Nanobody variants against ribosome hibernation promoting factor

The starting design is a 119-residue nanobody that sits across a helix and a neighbouring strand of its target, ribosome hibernation promoting factor. Every structure and outcome here is computed, and none rests on a measured affinity.

Target sequence: MPIQHREMFVQIEINYRNMDKTDAINAHIEQELEAAIGRFADRLTRVEVHLSDENAGKSGPDDKRVMFEARPRGMDPLVVEAKDEDMYKAISDAAGKLRRILTTRFEKADAF

Starting nanobody: EVKLVESGGGLVQPGGSLRLSCAASGFAVSTYFMGWYRQTPGKQRDLVADIDTKGEIGYGDSVKGRFTISRDNTKNTVYLQMNSLKPEDTAVYYCARLGITSGRLVYYWGQGTQVTVSS

The predicted pose of the binder on its target:
Amino acid sequence: MPIQHREMFVQIEINYRNMDKTDAINAHIEQELEAAIGRFADRLTRVEVHLSDENAGKSGPDDKRVMFEARPRGMDPLVVEAKDEDMYKAISDAAGKLRRILTTRFEKADAF
Amino acid sequence: EVKLVESGGGLVQPGGSLRLSCAASGFAVSTYFMGWYRQTPGKQRDLVADIDTKGEIGYGDSVKGRFTISRDNTKNTVYLQMNSLKPEDTAVYYCARLGITSGRLVYYWGQGTQVTVSS
Repeated sequence: MPIQHREMFVQIEINYRNMDKTDAINAHIEQELEAAIGRFADRLTRVEVHLSDENAGKSGPDDKRVMFEARPRGMDPLVVEAKDEDMYKAISDAAGKLRRILTTRFEKADAF
Repeated sequence: EVKLVESGGGLVQPGGSLRLSCAASGFAVSTYFMGWYRQTPGKQRDLVADIDTKGEIGYGDSVKGRFTISRDNTKNTVYLQMNSLKPEDTAVYYCARLGITSGRLVYYWGQGTQVTVSS
């Protein structure tokens, strides 16, 4: 008999503010999230992503902001963010922070 | 169609070695988070080793230094080299791919391969 697919899932919600949604940015977010949270997927219920183009109307760095909120089962939510002039870089940086904070949180929890 | 086929399990004495293979079709293993999980009766599946789209690798604490995950993109196969096997490594081992579909991160599983470490 074929193995039954057990649906263990994390709800992923992507919110755009002051910018248009694009398929390319969504694909990049999905790739970065799979890398960042994949090891912890069975211990999370939800990840929210908030993207904004905080254009100040002048030439300057860090106009793009990305925030991730991850919700572990039975634990307080974790929040990280990054800014960069390049939205793809901001996403990658925030995802790296998310992977690190989740690693630390779950290592601390597993100690007891 | 997404398909994962595990092989290489068997019976081995403590201290022995096995190499598990996960042959994938319907997608490229290099473009998804891939993991090896194991399950004993009555327990949840535990992540044993993983390799992500950037090639970064993780291991569960109980297998660090003994198990090695690797990926051959030309054969579209993920491997788990298991050395210094212990009775507590006895389990069904599953290969998995993760993916996001319709706002959900979900698992795609293979059928599993039995590893038994016994005197």

Numbering runs sequentially along each chain, with no antibody scheme, and residues belong to the nanobody unless assigned to the target. Phe33 in CDR1, framework Leu47 and Asp50 in CDR2 gather around target Arg39. Further along CDR2, Asp52 and Glu56 form salt bridges with target Arg99, as Lys54 does with target Glu32. In CDR3, Leu98 and Ile100 rest on the helix, while Gly103 and Leu105 make backbone-to-backbone hydrogen bonds with the strand at target Ile12 and Val10.

What happens with leucine in place of Asp52, in CDR2?

Prediction: The mutant is far less likely to bind, by the model. Aspartate lies against target Ala35 and pairs with target Arg99, whereas leucine yields no reliable placement of the nanobody. The side chains are similar in shape, which suggests that this site needs polarity.

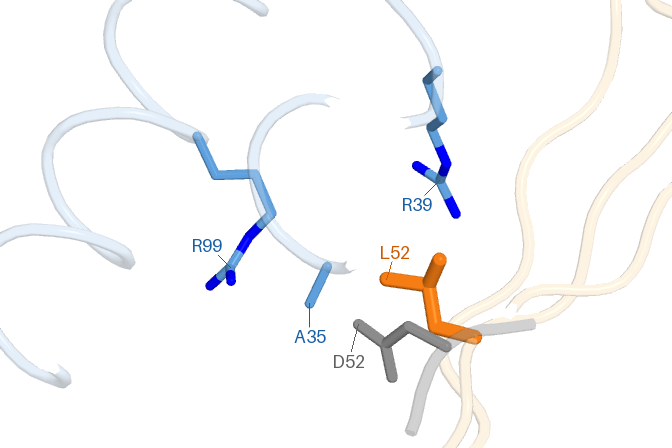
Leucine in place of Asp52 near target Ala35, Arg39 and Arg99, with the old side chain gray, the new one orange and target residues blue. The close-ups each come from a single predicted structure, whose polar contacts are dashed; the description keeps to bonds found in a majority of the models.

What about aspartate in place of Gly58 in CDR2, together with tyrosine in place of Ile100 in CDR3?

Prediction: The predicted effect is strongly negative. Gly58 only grazes target Arg39, while Ile100 nestles among target Ile12, Glu30, Leu33 and Glu34. The mutant's position is uncertain. Added bulk at either site could be responsible, and the pair cannot tell us which.

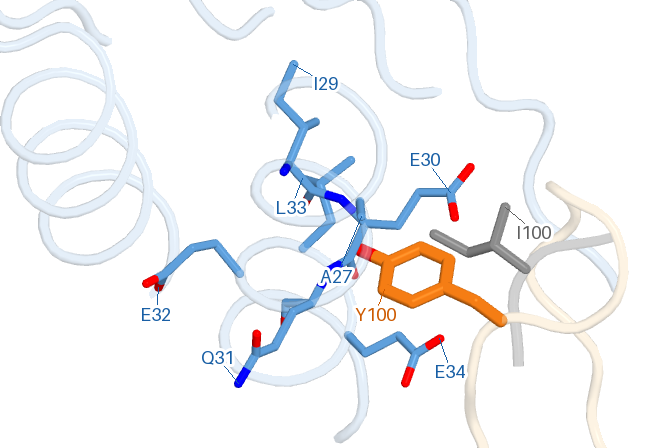
Tyrosine in place of Ile100, overlaid on the earlier pose near target Glu30, Leu33 and Glu34.

How does aspartate in place of Arg104, in CDR3, fare?

Prediction: It is predicted to be highly deleterious. Arginine forms a salt bridge with target Glu7 and leans on target Phe9; with aspartate, no dependable complex emerges. Reversing the charge plausibly turns attraction into repulsion, and the shorter side chain offers less packing surface.

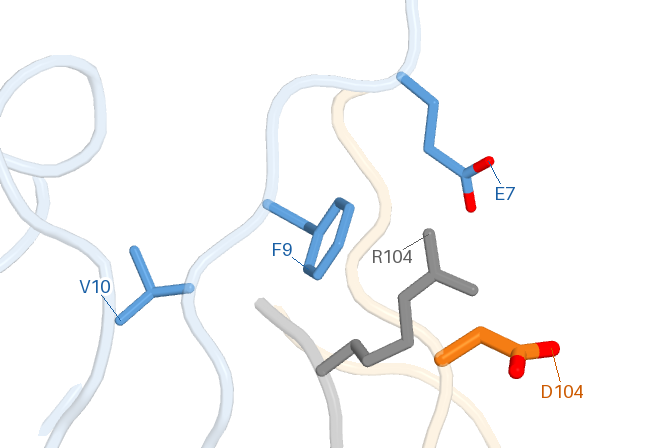
Aspartate in place of Arg104, overlaid on the earlier pose beside target Glu7, Phe9 and Val10.

What follows from alanine in place of Val106, in the same loop?

Prediction: Binding becomes much less likely, by the model. Valine only brushes target Glu7, Met8 and Phe9, yet the mutant cannot be placed with confidence. Such light contacts do not explain the loss; perhaps branched valine helps keep CDR3 extended.

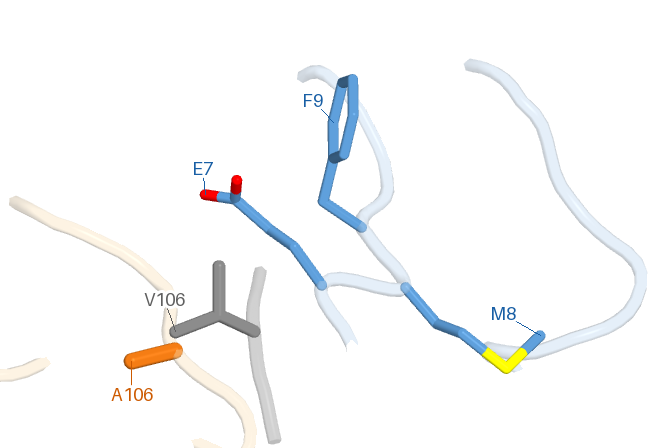
Alanine in place of Val106, overlaid on the earlier pose beside target Glu7, Met8 and Phe9.

And lysine in place of Phe33, in CDR1?

Prediction: The predicted effect is large and negative. The ring covers target Gly38 and Arg39, and the lysine mutant has no convincing pose. Glycine leaves a flat patch on a helix that suits an aromatic ring; lysine probably covers it poorly and brings like charge near the arginine.

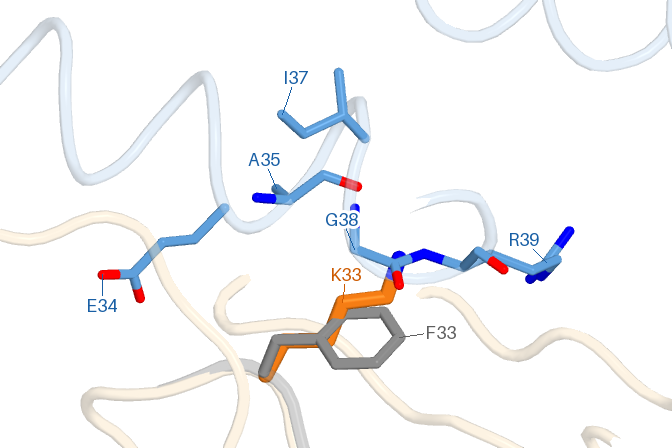
Lysine in place of Phe33, overlaid on the earlier pose near target Glu34, Gly38 and Arg39.

What does valine in place of Thr101, in CDR3, do?

Prediction: It is predicted to be beneficial, and Val101 is carried forward. Neither residue keeps a lasting contact with the target. Elsewhere, Ile100 loses its backbone hydrogen bond to target Glu34, and Arg104 its salt bridge with target Glu7, so that bridge appears dispensable. The contacts do not account for the gain.

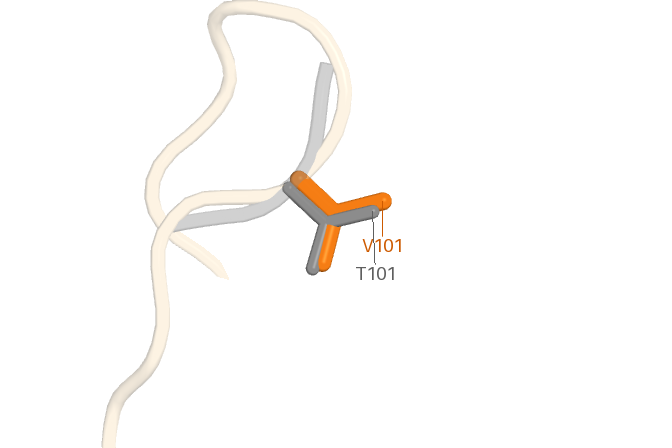
Valine in place of Thr101, with no target residue near enough to draw.

On that background, what comes of asparagine in place of Asp52?

Prediction: This mutant is far more likely to bind, by the model, and becomes the best design so far. Asparagine gives up the salt bridge with target Arg99 but stays against target Ala35 and hydrogen-bonds to its backbone. Phe33 and Leu98 now pack against target Glu34, with Phe33 adding a backbone hydrogen bond. An amide can donate a hydrogen bond to a backbone carbonyl, which neither charged aspartate nor leucine can, and that probably matters more here than charge.

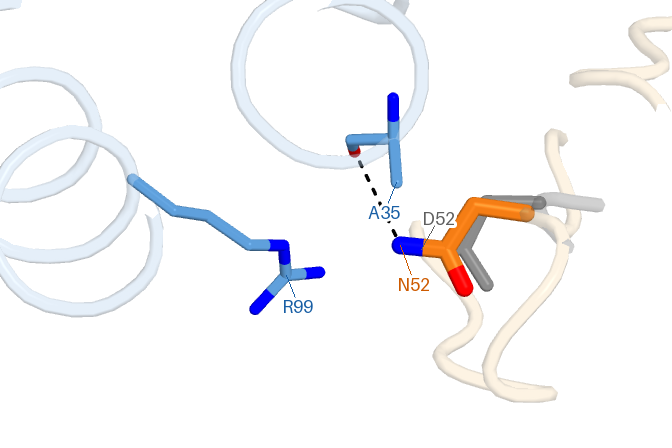
Asparagine in place of Asp52, with target Ala35 and Arg99.

With Val101 and Asn52 retained, what about arginine in place of Lys54 plus leucine in place of Tyr59, both in CDR2?

Prediction: Together they are predicted to be strongly deleterious. Arginine preserves the salt bridge with target Glu32, while leucine loses tyrosine's faint touch on target Arg39. Target Glu34 gains contact with Ile100 but loses the Phe33 hydrogen bond and Leu98 packing, and Glu56 stops packing against target Arg99. The interface seems to shift, though neither replacement can be singled out.

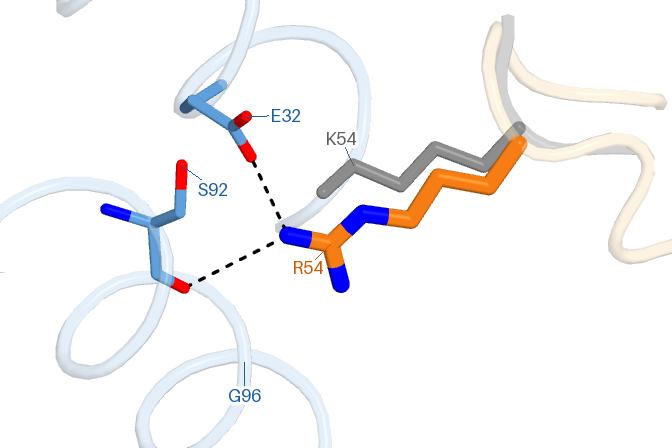
Arginine in place of Lys54, with target Glu32, Ser92 and Gly96.

What happens with glycine in place of Ser102, in CDR3?

Prediction: The replacement is predicted to be neutral, and serine stays. Neither residue holds a steady contact with the target, consistent with a side chain that contributes little.

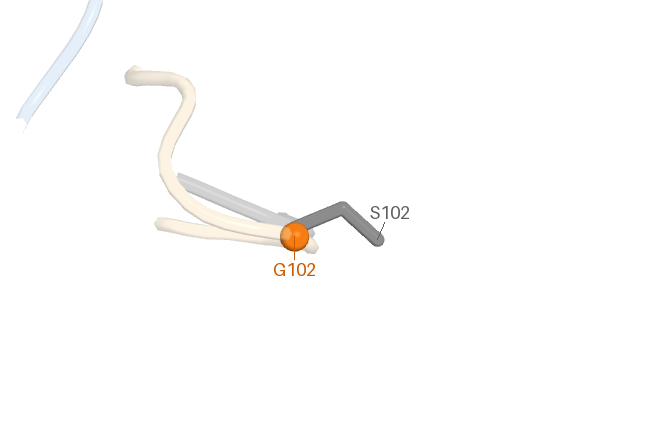
Glycine in place of Ser102, with no target residue close enough to show.

How about tryptophan in place of Phe33?

Prediction: By the model, binding is much less likely. Tryptophan still covers target Gly38 and Arg39 but loses phenylalanine's packing and backbone hydrogen bond with target Glu34, which also loses its bond from Gly99. Taken with the lysine mutant, this suggests a site that needs a ring of modest size.

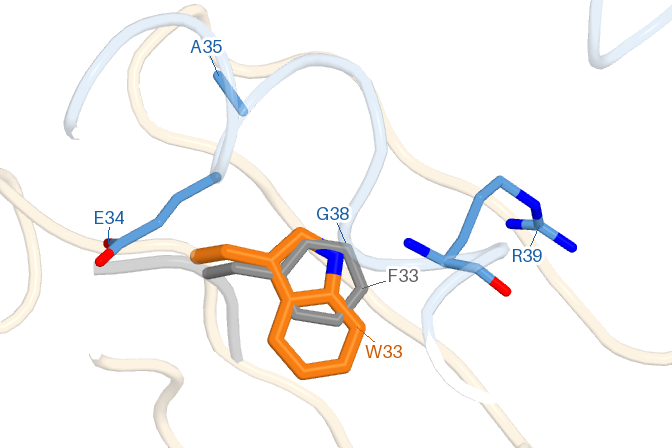
Tryptophan in place of Phe33, with target Glu34, Ala35, Gly38 and Arg39.

What results from lysine in place of Leu98 and tryptophan in place of Leu105, both in CDR3?

Prediction: The predicted effect is sharply negative. Leu98 packs against target Glu34 and Gly38, which lysine hardly reaches. Tryptophan keeps the contacts of Leu105 with target Val10, Ile37 and Ala41 and spreads onto target Ile12, Leu33, Glu34 and Gly38. However, Phe33 and Gly99 lose their backbone bonds to target Glu34, and Glu56 its packing on target Arg99. The new charge, the new bulk or both may unseat the helix contacts.

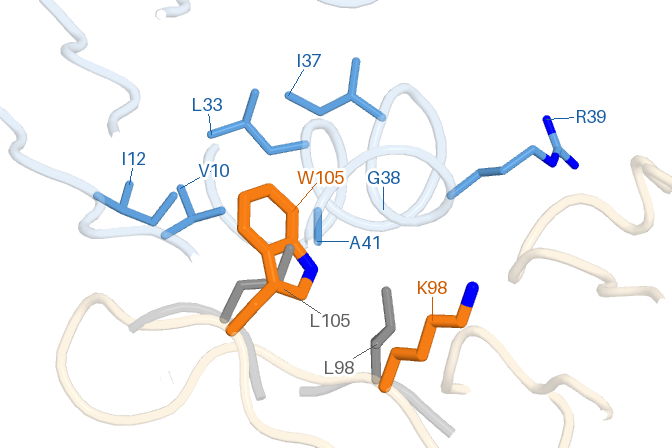
Tryptophan in place of Leu105 and lysine in place of Leu98, near target Val10, Ile12, Ile37 and Gly38.

And proline in place of Gly99, also in CDR3?

Prediction: It is predicted to be very deleterious. Glycine's backbone hydrogen bond to target Glu34 dwindles to a glancing contact, and Leu98 stops packing on that glutamate, although Ile100 gains packing on target Leu33. Proline has no backbone NH to donate and restricts loop shape, either of which could explain the loss.

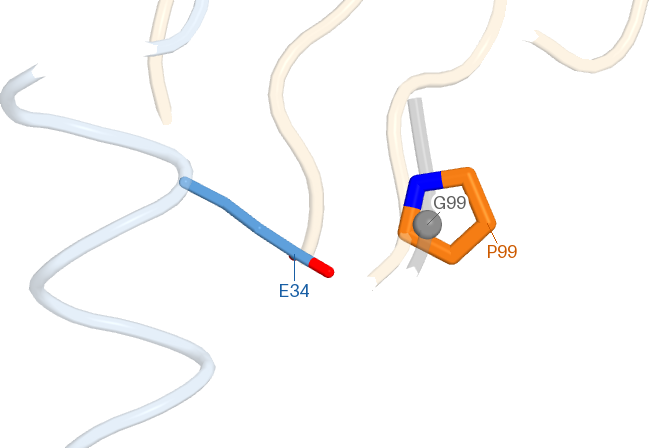
Proline in place of Gly99, beside target Glu34.

Back in CDR2, what does tryptophan in place of Tyr59 do?

Prediction: The mutant is far less likely to bind, by the model. Tyrosine merely skims target Arg39, whereas Trp59 makes a backbone hydrogen bond to it. That apparent gain leaves the outcome unexplained.

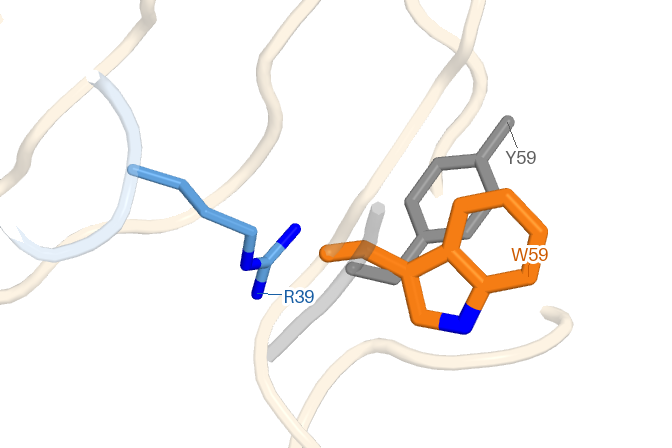
Tryptophan in place of Tyr59, beside target Arg39.

What about phenylalanine in place of Gly103, in CDR3?

Prediction: A large negative effect is predicted. The backbone bond with target Ile12 survives and the ring adds packing on target Ile12 and Ile14, but Leu98 no longer packs against target Glu34. Glycine may permit a backbone turn that phenylalanine strains.

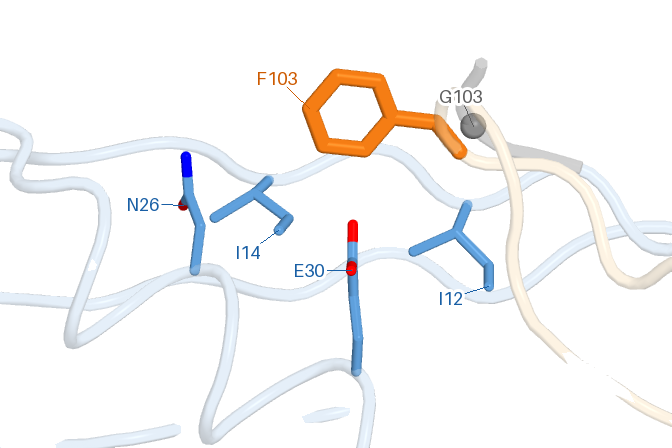
Phenylalanine in place of Gly103, with target Ile12, Ile14, Asn26 and Glu30.

How does tyrosine in place of Gly58, in CDR2, fare?

Prediction: It is predicted to be severely deleterious. Glycine sits just within reach of target Arg39, and with tyrosine the nanobody finds no reliable seat. A ring may crowd the space this arginine occupies.

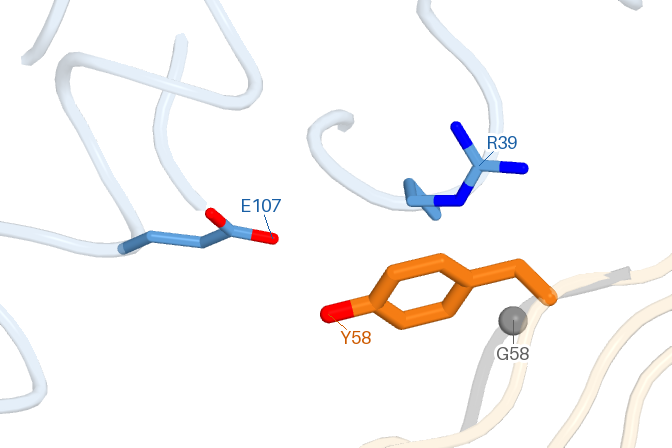
Tyrosine in place of Gly58, with target Arg39 and Glu107.

And tryptophan in place of Gly58?

Prediction: Binding is again much less likely, by the model. Glycine's light touch on target Arg39 gives way to an uncertain complex, as crowding would lead us to expect.

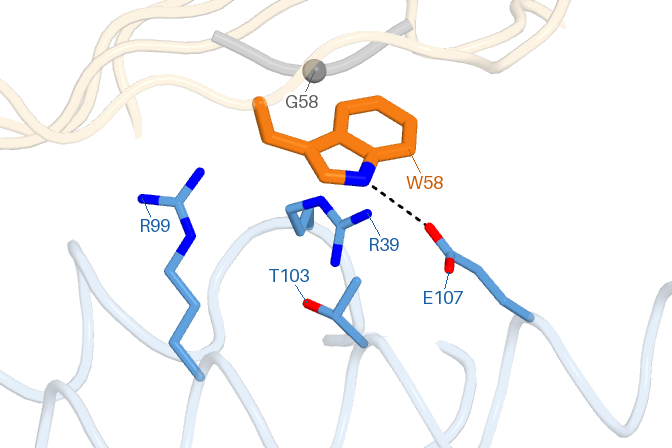
Tryptophan in place of Gly58, with target Arg39, Arg99, Thr103 and Glu107.

What of glutamine in place of Gly58?

Prediction: Here too the predicted effect is strongly negative. Even a flexible, polar side chain leaves no trustworthy pose. The position probably needs glycine, either to leave room for target Arg39 or for its backbone freedom.

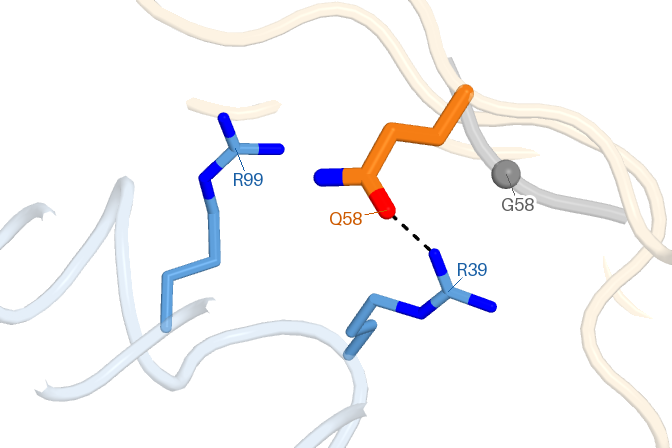
Glutamine in place of Gly58, with target Arg39 and Arg99.

One position along, what comes of glutamine in place of Tyr59?

Prediction: The mutant is less likely to bind, by the model. Both residues just graze target Arg39, but target Glu34 loses its packing with Phe33 and Leu98 and its hydrogen bond from Gly99. Since tryptophan also fares poorly, tyrosine may support the binding surface indirectly.

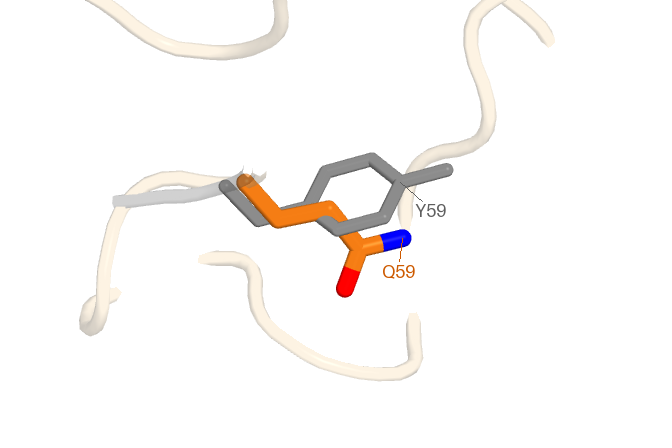
Glutamine in place of Tyr59, with no target residue near enough to draw.

What happens with arginine in place of Tyr32 in CDR1 and asparagine in place of Thr53 in CDR2?

Prediction: The pair is predicted to be beneficial, and both are kept. Where tyrosine scarcely meets target Glu34, arginine forms a salt bridge, although Gly99 loses its bond to that glutamate. Thr53 lightly touches target Ala35, and asparagine similarly brushes target Gln31 and Ala35. The new charge pair is a plausible contributor, but neither replacement is tested alone.

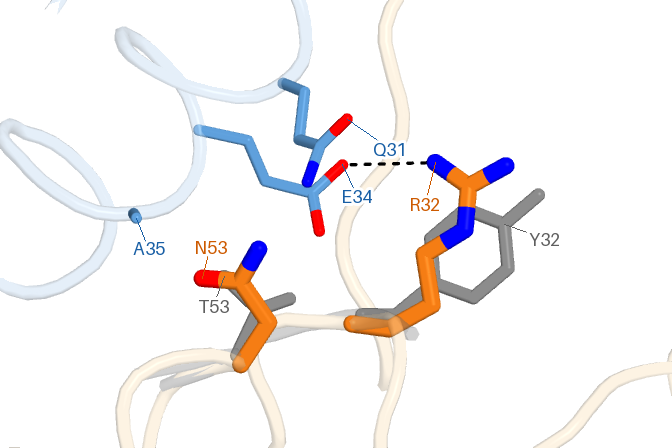
Asparagine in place of Thr53 and arginine in place of Tyr32, with target Gln31, Glu34 and Ala35.

The best design overall carries Arg32, Asn52, Asn53 and Val101. Its modelled interface is confident, and it is predicted to be far more likely to bind than the starting design.

Final nanobody: EVKLVESGGGLVQPGGSLRLSCAASGFAVSTRFMGWYRQTPGKQRDLVADINNKGEIGYGDSVKGRFTISRDNTKNTVYLQMNSLKPEDTAVYYCARLGIVSGRLVYYWGQGTQVTVSS

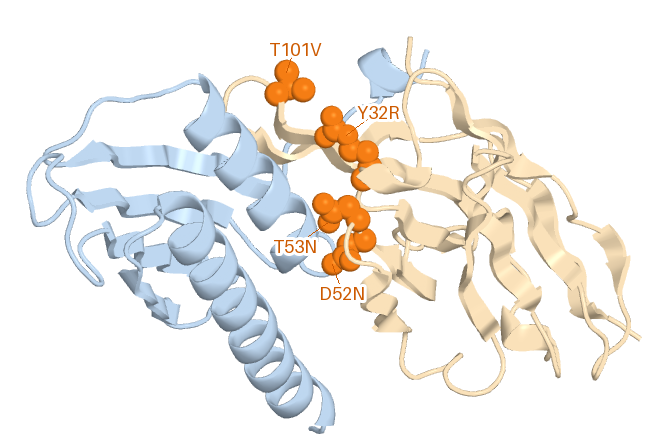
The whole final complex, with the target pale blue, the nanobody pale orange and side chains that differ from the start as orange spheres.

What, then, does this target want from a binder? Along its helix, the predictions favor phenylalanine at nanobody position 33 over target Gly38 and Arg39, and a small hydrogen-bond donor, asparagine, at 52 against target Ala35. They favor glycine at 58 and tyrosine at 59 near target Arg39, which Leu47 and Asp50 also hold. The preferred design matches charges as well, pairing Arg32, Lys54 and Glu56 with target Glu34, Glu32 and Arg99, though none of these bridges is tested in isolation.

In CDR3, the predictions favor backbone pairing with the target strand through Gly103 and Leu105, along with glycine at 99, valine at 101 and 106, and arginine over aspartate at 104. Aliphatic side chains at 98, 100 and 105 supply packing, although the evidence for them comes from paired replacements.

The predictions argue against leucine at 52, lysine or tryptophan at 33, proline at 99, a bulky ring at 103, and every side chain tried at 58. Extra local contact does not ensure a predicted gain, and several unfavorable mutants loosen the hold on target Glu34, so each replacement is best judged across the whole interface.